Editing a minibinder against a DUF985 protein

The target is a DUF985 domain-containing protein from Devosiaceae.

Target sequence: MPAQEPAVAARDGESGCWRRDYDPAHLAAHPDQQVTAMALAIVYRDRGDGLPYYAYGLEASLRDGWRGMAQSTCHPYGAVLRCSVDCDGGGVDVSRRGNGDVLVDLEAVGYIVLTGGCGAEEGEETFELTPGKDDRQFLLHAADAKLCRGLMPDW

Starting binder sequence: DNKIVKKRIKLSNGKIVEVYYRKNKKGRASVKYIDDGYSSWMPLTSFEAIVKYHKLKYIFLDQ

Co-folded model of the target and the binder:
């Protein structure tokens, strides 16, 4: 896709941090939306081996106060960055929007596991976020990089 | 089952990439770059997609 730009430019060290905290009025008007907040960090890494890649971290908070995180990689997939979760944990598609916003799309992949990676079979605290009735897409706003601390090991 | 080992991967461009490698209980493999502090575990299929996107191929160099 020569005309479309990814959410983070394909140049070593390029990064982005995006957040959305839904206010109480929005949440009251959208009773089926389970996600109350989301944060996303993406960084492009070129280590000189001919195999540059995007690293990402995504954190979501739910109405019941639960918080979970996914960390892994993204790769270009058509017009989006497809960001995966290890161990069949699904993922999200991330696309650039205007004014530095990104759209996080859960519907194309269909689910994302927000927890400690391959620990899901242990009956540990895991959450599979699905589009459901009102969690299909999330428009996130550009944020200062420091607001994404903790979303990746070396952020 | 969840044992982490080091593996070397040879890319079709001649370069070597070192990874941590593990398999889960379902037999699916994951990798994590050794020399990269931003790297988290990824499914091997995601690594393969990255390799394919860059028009490369790879093999494991088992010792």
């Amino acid at each position: 896709m020569p005309a479309q730009e990814p959410a983070v430019a394909a140049r070593d060290g390029e990064s982005g941090c995006w957040r959305r905290d839904y206010d109480p009025a929005h949440l009251a008007a959208h009773p089926d939306q389970q996600v109350t907040a989301m944060a996303l960090a993406i960084v492009y890494r070129d280590r000189g081996d001919g195999l540059p890649y995007y690293a990402y971290g995504l954190e979501a908070s739910l109405r019941d106060g639960w918080r979970g995180m996914a960390q892994s990689t993204c790769h270009p997939y058509g017009a989006v960055l497809r960001c995966s979760v290890d161990c069949d944990g699904g993922g999200v598609d991330v696309s650039r929007r205007g004014n530095g916003d990104v759209l996080v799309d859960l519907e194309a992949v269909g689910y994302i596991v927000l927890t400690g990676g391959c620990g899901a079979e242990e009956g540990e605290e895991t959450f599979e976020l699905t589009p459901g009735k009102d969690d299909r897409q999330f428009l996130l706003h550009a944020a200062d990089a420091k607001l994404c601390r903790g979303l990746m090991p070396d952020w | 089952d969840n044992k982490i080992v080091k593996k070397r991967i040879k890319l079709s461009n001649g370069k070597i990439v070192e990874v941590y490698y593990r398999k889960n209980k379902k037999g699916r493999a994951s990798v994590k770059y050794i020399d990269d502090g931003y790297s988290s575990w990824m499914p091997l299929t995601s690594f393969e997609a990255i390799v394919k996107y860059h028009k490369l191929k790879y093999i494991f160099l088992d010792q």

All structures and binding effects here are computed predictions, not measurements.

1. Ser40→Glu changes a binder loop residue that rests against target Gln71. Predicted binding is about the same, so the starting design remains the current lead. Glutamate meets the same glutamine, and its charge apparently finds no useful partner.

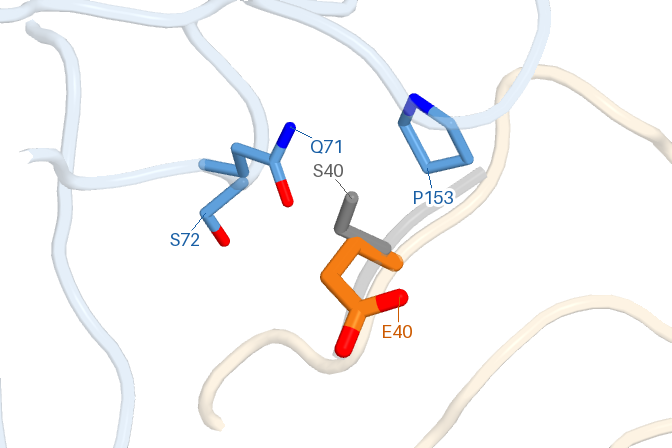
Ser40→Glu near target Gln71, Ser72 and Pro153, with the old side chain gray, the new one orange and target residues blue. Only one of the repeated predictions is pictured each time, with dashes for its possible hydrogen bonds; the discussion ignores those that don't recur across predictions.

2. Lys25→Arg replaces a loop lysine that forms a salt bridge with target Glu122. Computed binding holds level, and the edit is not kept. Arginine hydrogen-bonds to the backbone of target Ala120 instead, probably an even trade of polar contacts.

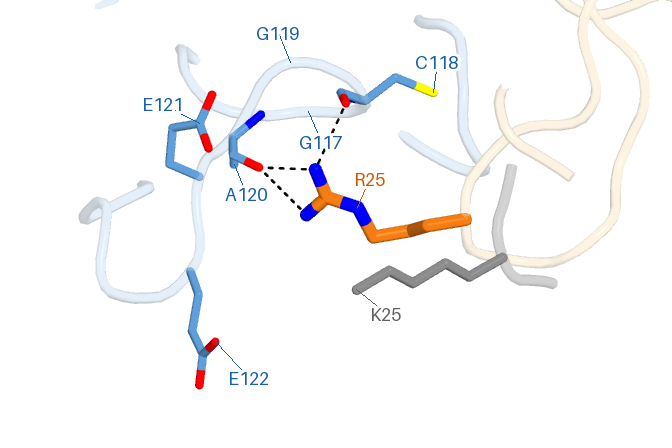
Lys25→Arg beside the target stretch from Gly117 to Glu122.

3. Tyr33→Asp + His54→Ile alters a loop tyrosine lying against target Arg47 and Tyr53, and a helix histidine that touches target Leu51 and Pro52 and hydrogen-bonds to the proline's backbone. The predicted loss is large, and the pair is dropped. No reliable binding arrangement emerges. Losing the aromatic ring or the hydrogen bond could be responsible, but the effects cannot be separated.

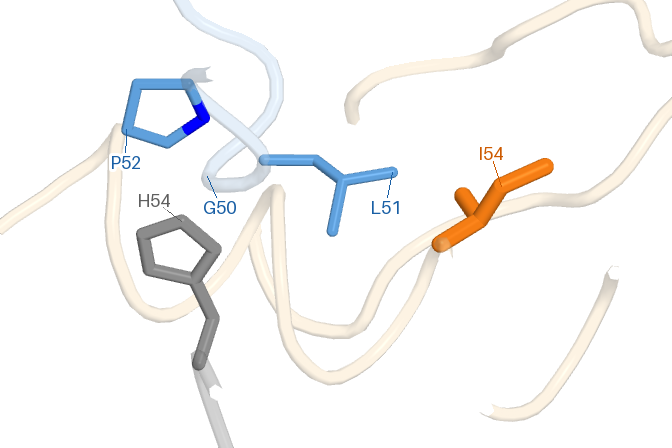
His54→Ile, laid onto the earlier design's pose, near target Gly50, Leu51 and Pro52.

4. Val17→Ile enlarges a residue in the binder's second strand that touches target Asp49. Computed binding goes up, making this variant the current lead. Isoleucine keeps the same partner, and its extra carbon may fill the space against that target loop more snugly.

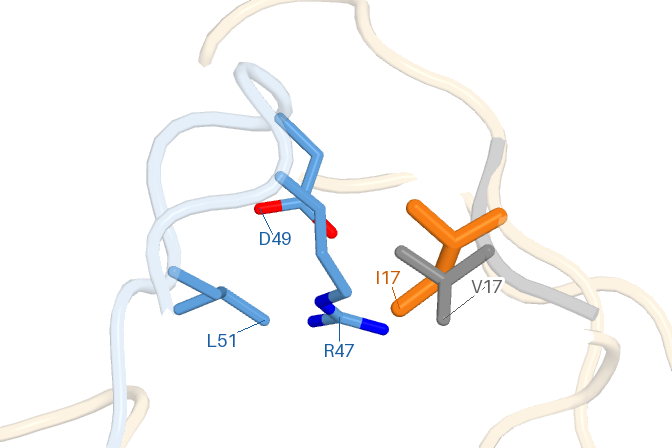
Val17→Ile with target Arg47, Asp49 and Leu51.

5. In Tyr38→Phe + Tyr53→Lys, the binder's loop Tyr38 starts against target Val43, Arg45 and Asp154, and its helix Tyr53 against target Pro76. A predicted loss follows, and neither edit stays. Both replacements keep those partners and Phe38 adds target Trp155, but binder Ala49 leaves target His75. Poorer seating of the helix or the missing hydroxyl at position 38 might be the cost.

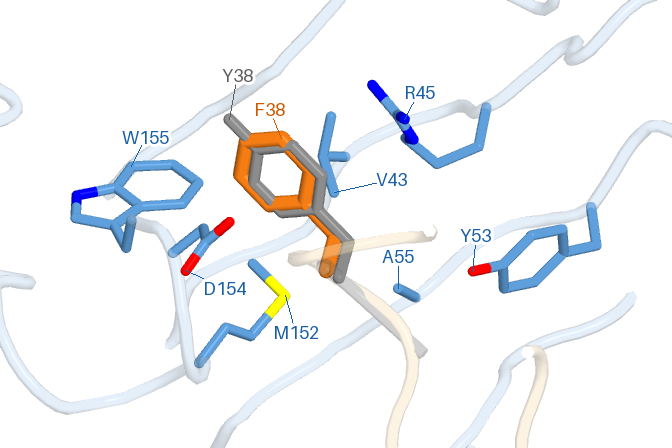
Tyr38→Phe among target Val43, Arg45, Asp154 and Trp155.

6. Asn24→Lys + Arg28→Asp changes two strand residues: the asparagine touches target Cys118, and the arginine lies against target Asp88 in a salt bridge. Computed binding goes down, so the current lead stands. Lys24 reaches target Cys87 and Cys118, while Asp28 puts a negative charge beside Asp88. Repulsion is a likely contributor, though neither edit is tested alone.

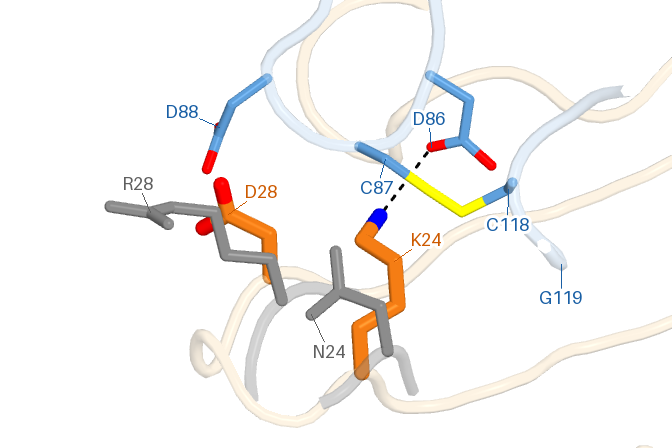
Asn24→Lys + Arg28→Asp near target Cys87, Asp88 and Cys118.

7. Lys15→His + Asp36→Tyr replaces a strand lysine that touches target Asp49 and hydrogen-bonds to the Gly48 backbone, and a loop aspartate that pairs with target Arg45 and Arg47 and hydrogen-bonds to target Tyr53. Computed binding falls sharply, and both edits are discarded. His15 retains only Asp49, and Tyr36 only Arg47. The binder shifts, making some new contacts but breaking its salt bridges to target Asp86 and Asp88. Removing an acid from beside the target's arginines plausibly contributes.

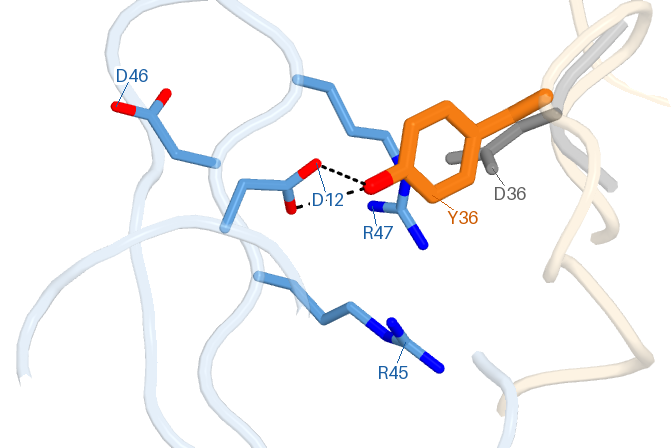
Asp36→Tyr near target Arg45 and Arg47, with the old binder laid onto the new pose.

8. Lys25→Arg comes up again, now in the Ile17 background, where the lysine has no stable target partner. The prediction is essentially unchanged, and lysine stays. Arginine hydrogen-bonds to the backbone of target Gly117 and Cys118, but such loop contacts may merely replace bonds to water.

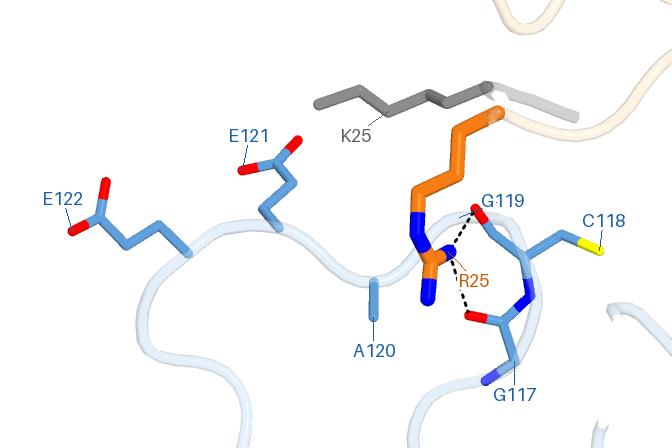
Lys25→Arg with target Gly117, Cys118 and their neighbors through Glu122.

9. Asn2→Ile + Tyr33→Phe combines a loop position lacking any lasting target contact with the ring that rests on target Arg47 and Tyr53. The result is a predicted gain, and both edits enter the current lead. Ile2 still has no regular partner, while Phe33 adds target Leu51. Binder Asp36 also settles against target Tyr53, and binder Tyr38 against target Met152. A less polar ring may suit the leucine, although a contribution from Ile2 cannot be excluded.

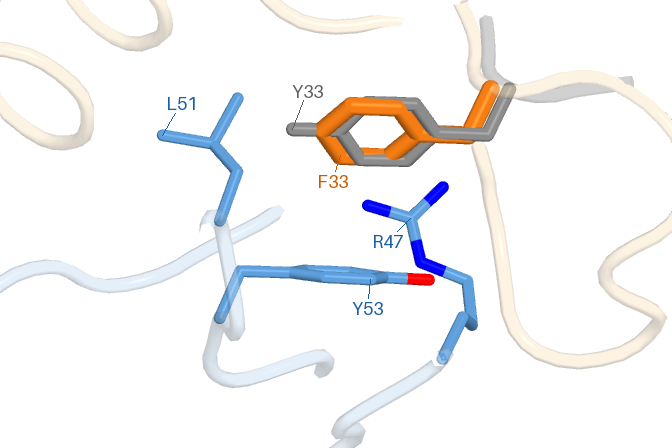
Tyr33→Phe with target Arg47, Leu51 and Tyr53.

10. Lys15→Ser + Phe33→Gly shortens the lysine contacting target Gly48 and Asp49 and removes the ring lying against target Arg47, Leu51 and Tyr53. This brings a large predicted loss and is not carried forward. Neither new residue holds a target contact, and binder Tyr38 loses a hydrogen bond to the backbone of target Asp154. Both edits probably leave this part of the target less well covered.

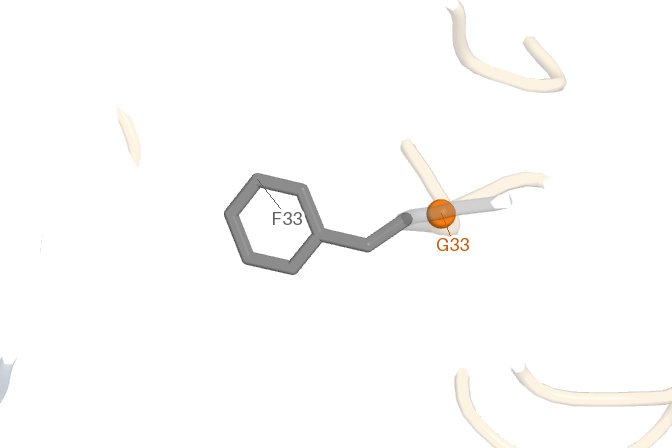
Phe33→Gly, with the old binder laid onto the new pose.

11. Arg22→Ala trims a second-strand residue that forms a salt bridge with target Asp86. Computed binding goes down, so arginine is retained. Alanine makes no lasting contact, and binder Tyr38 again loses its bond to target Asp154. The simplest reading is that Asp86 favors a positive neighbor.

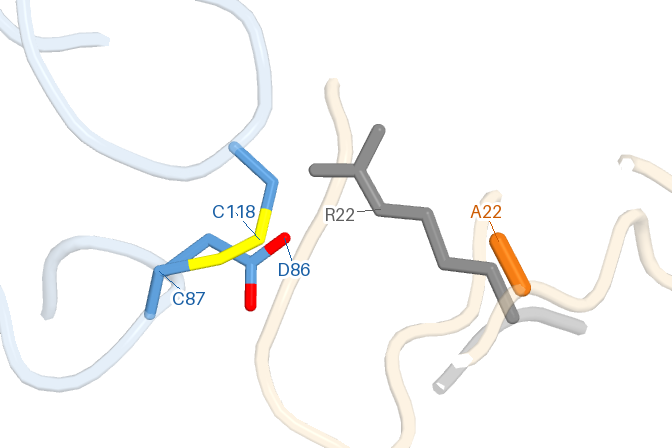
Arg22→Ala near target Asp86, Cys87 and Cys118.

12. Ser39→Gly removes a loop side chain that only grazes target Tyr53. Predicted binding rises, and the variant becomes the current lead. Glycine's own contact is just as faint, but binder Asp35 takes over from Asp36, forming a salt bridge with target Arg45 and leaning on Arg47. It also hydrogen-bonds to target Tyr53. Glycine's backbone freedom may let the loop present a better-placed acid.

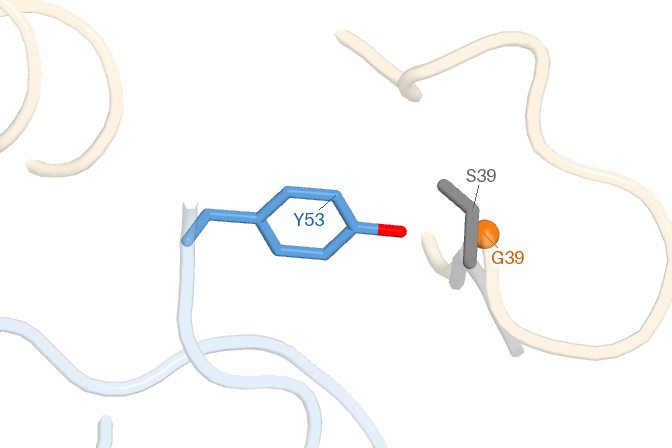
Ser39→Gly beside target Tyr53.

13. His54→Asn changes the helix residue that sits against target Leu51 and Pro52 and bonds to the latter's backbone. A predicted loss keeps histidine in place. Asparagine preserves those contacts, yet binder Phe33 leaves target Leu51, and binder Asp36 replaces Asp35 at the target's arginines. The larger histidine ring may help hold the neighboring interface in position.

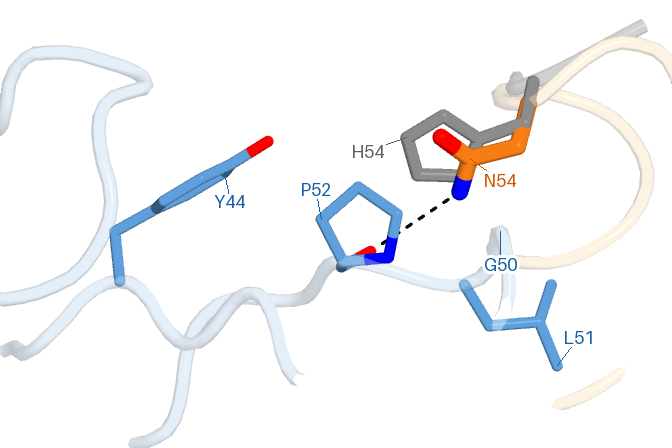
His54→Asn with target Tyr44, Gly50, Leu51 and Pro52.

14. Met42→Ile swaps a loop residue resting on target Thr73 for a branched one of similar size. Computed binding drops steeply, and the edit is rejected. Isoleucine touches both target Ser72 and Thr73, so the contacts do not explain the result. One possibility is that branching near the backbone strains this loop.

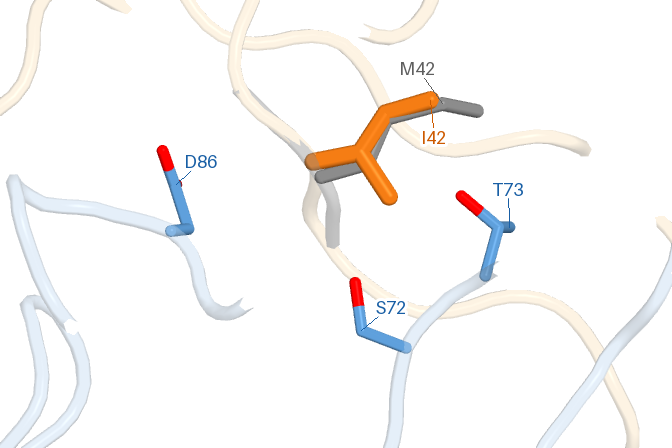
Met42→Ile near target Ser72, Thr73 and Asp86.

15. Arg22→Asp + Ser46→Thr reverses the charge paired with target Asp86 and enlarges a helix serine hydrogen-bonded to target Ser84. The variant shows a predicted loss and is set aside. Asp22 has no stable partner, while Thr46 bonds to target Asp86 and touches Trp155 in a shifted pose. Binder Asn24 leaves target Cys87 and Cys118, and binder Arg28 loses its salt bridge. Either charge repulsion or the added methyl group could drive the shift.

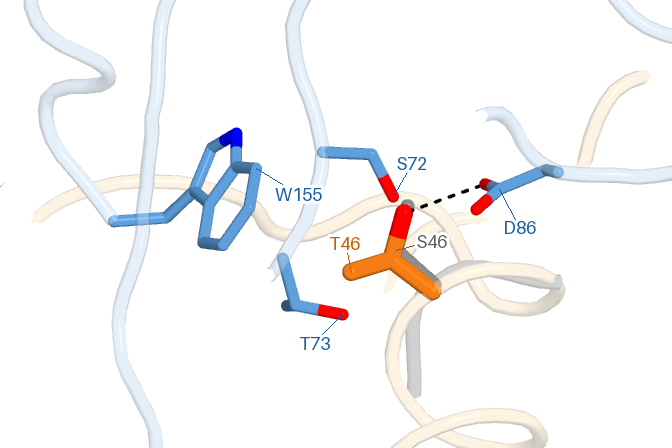
Ser46→Thr near target Asp86 and Trp155, with the old binder laid onto the new pose.

16. Asn24→Gln lengthens a strand residue that now hydrogen-bonds to target Asp86 and touches Cys87 and Cys118. Computed binding goes down, leaving the current lead as it is. Glutamine keeps both cysteine contacts but loses the hydrogen bond, suggesting that the shorter amide has the better reach.

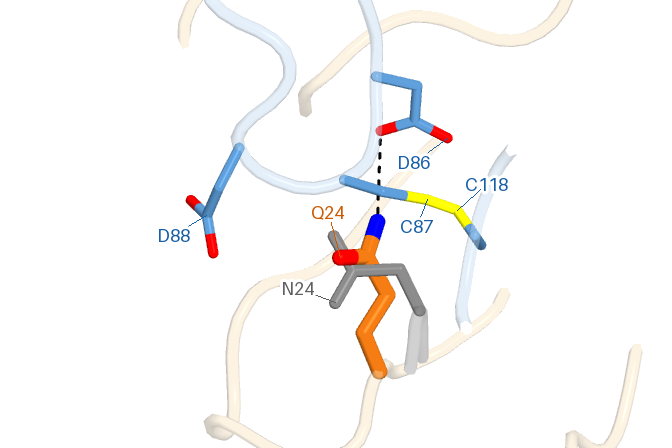
Asn24→Gln with target Asp86, Cys87, Asp88 and Cys118.

17. Arg22→Lys puts a different positive side chain at the salt bridge to target Asp86. There is no appreciable predicted change, and arginine stays. Lysine only brushes Asp86. Given the alanine and aspartate variants, positive charge nearby seems to matter more than a tight salt bridge.

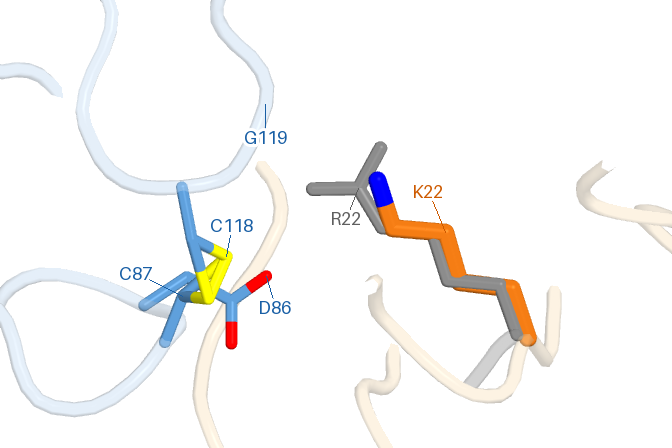
Arg22→Lys near target Asp86, Cys87, Cys118 and Gly119.

The best design overall is variant 12, which carries Asn2→Ile + Val17→Ile + Tyr33→Phe + Ser39→Gly. It shows a large predicted gain over the start and has a confidently modelled interface.

Final binder sequence: DIKIVKKRIKLSNGKIIEVYYRKNKKGRASVKFIDDGYGSWMPLTSFEAIVKYHKLKYIFLDQ

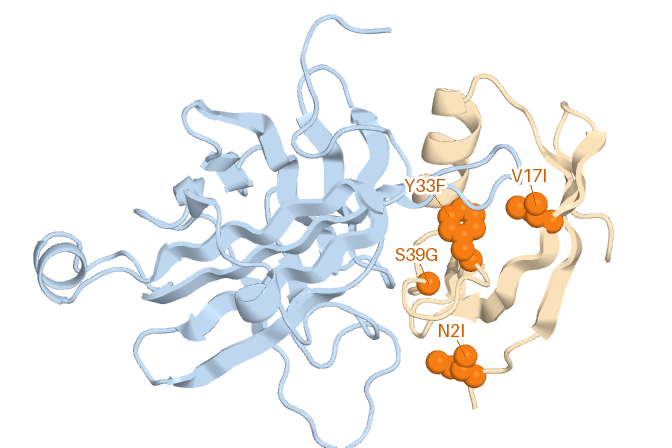
The whole final complex, with the target pale blue, the binder pale orange and side chains that differ from the start as orange spheres.

Around target Arg47, Asp49, Leu51 and Tyr53, the predictions favor close, largely nonpolar packing, with isoleucine at binder position 17 and an aromatic ring at 33. Binder Leu11, Phe47, Ile50 and Val51 also surround Leu51, though none is varied, and histidine is preferred to asparagine at binder position 54. Beside target Arg45 and Arg47, the models favor an acid, presented as binder Asp35 when glycine occupies position 39.

At target Asp86 and Asp88, the favored partners are positive or polar: arginine or lysine at binder position 22, asparagine at 24 and probably arginine at 28. Methionine at binder position 42, against target Thr73, is strongly preferred to isoleucine, while positions 25 and 40 tolerate the replacements tried.

The predictions argue against losing the charge at binder position 22 or lengthening the amide at 24. Less certainly, because these edits come in pairs, they disfavor acids facing the target's aspartates, removing the ring at binder position 33, and replacing binder Lys15, Asp36, Tyr38, Ser46 or Tyr53.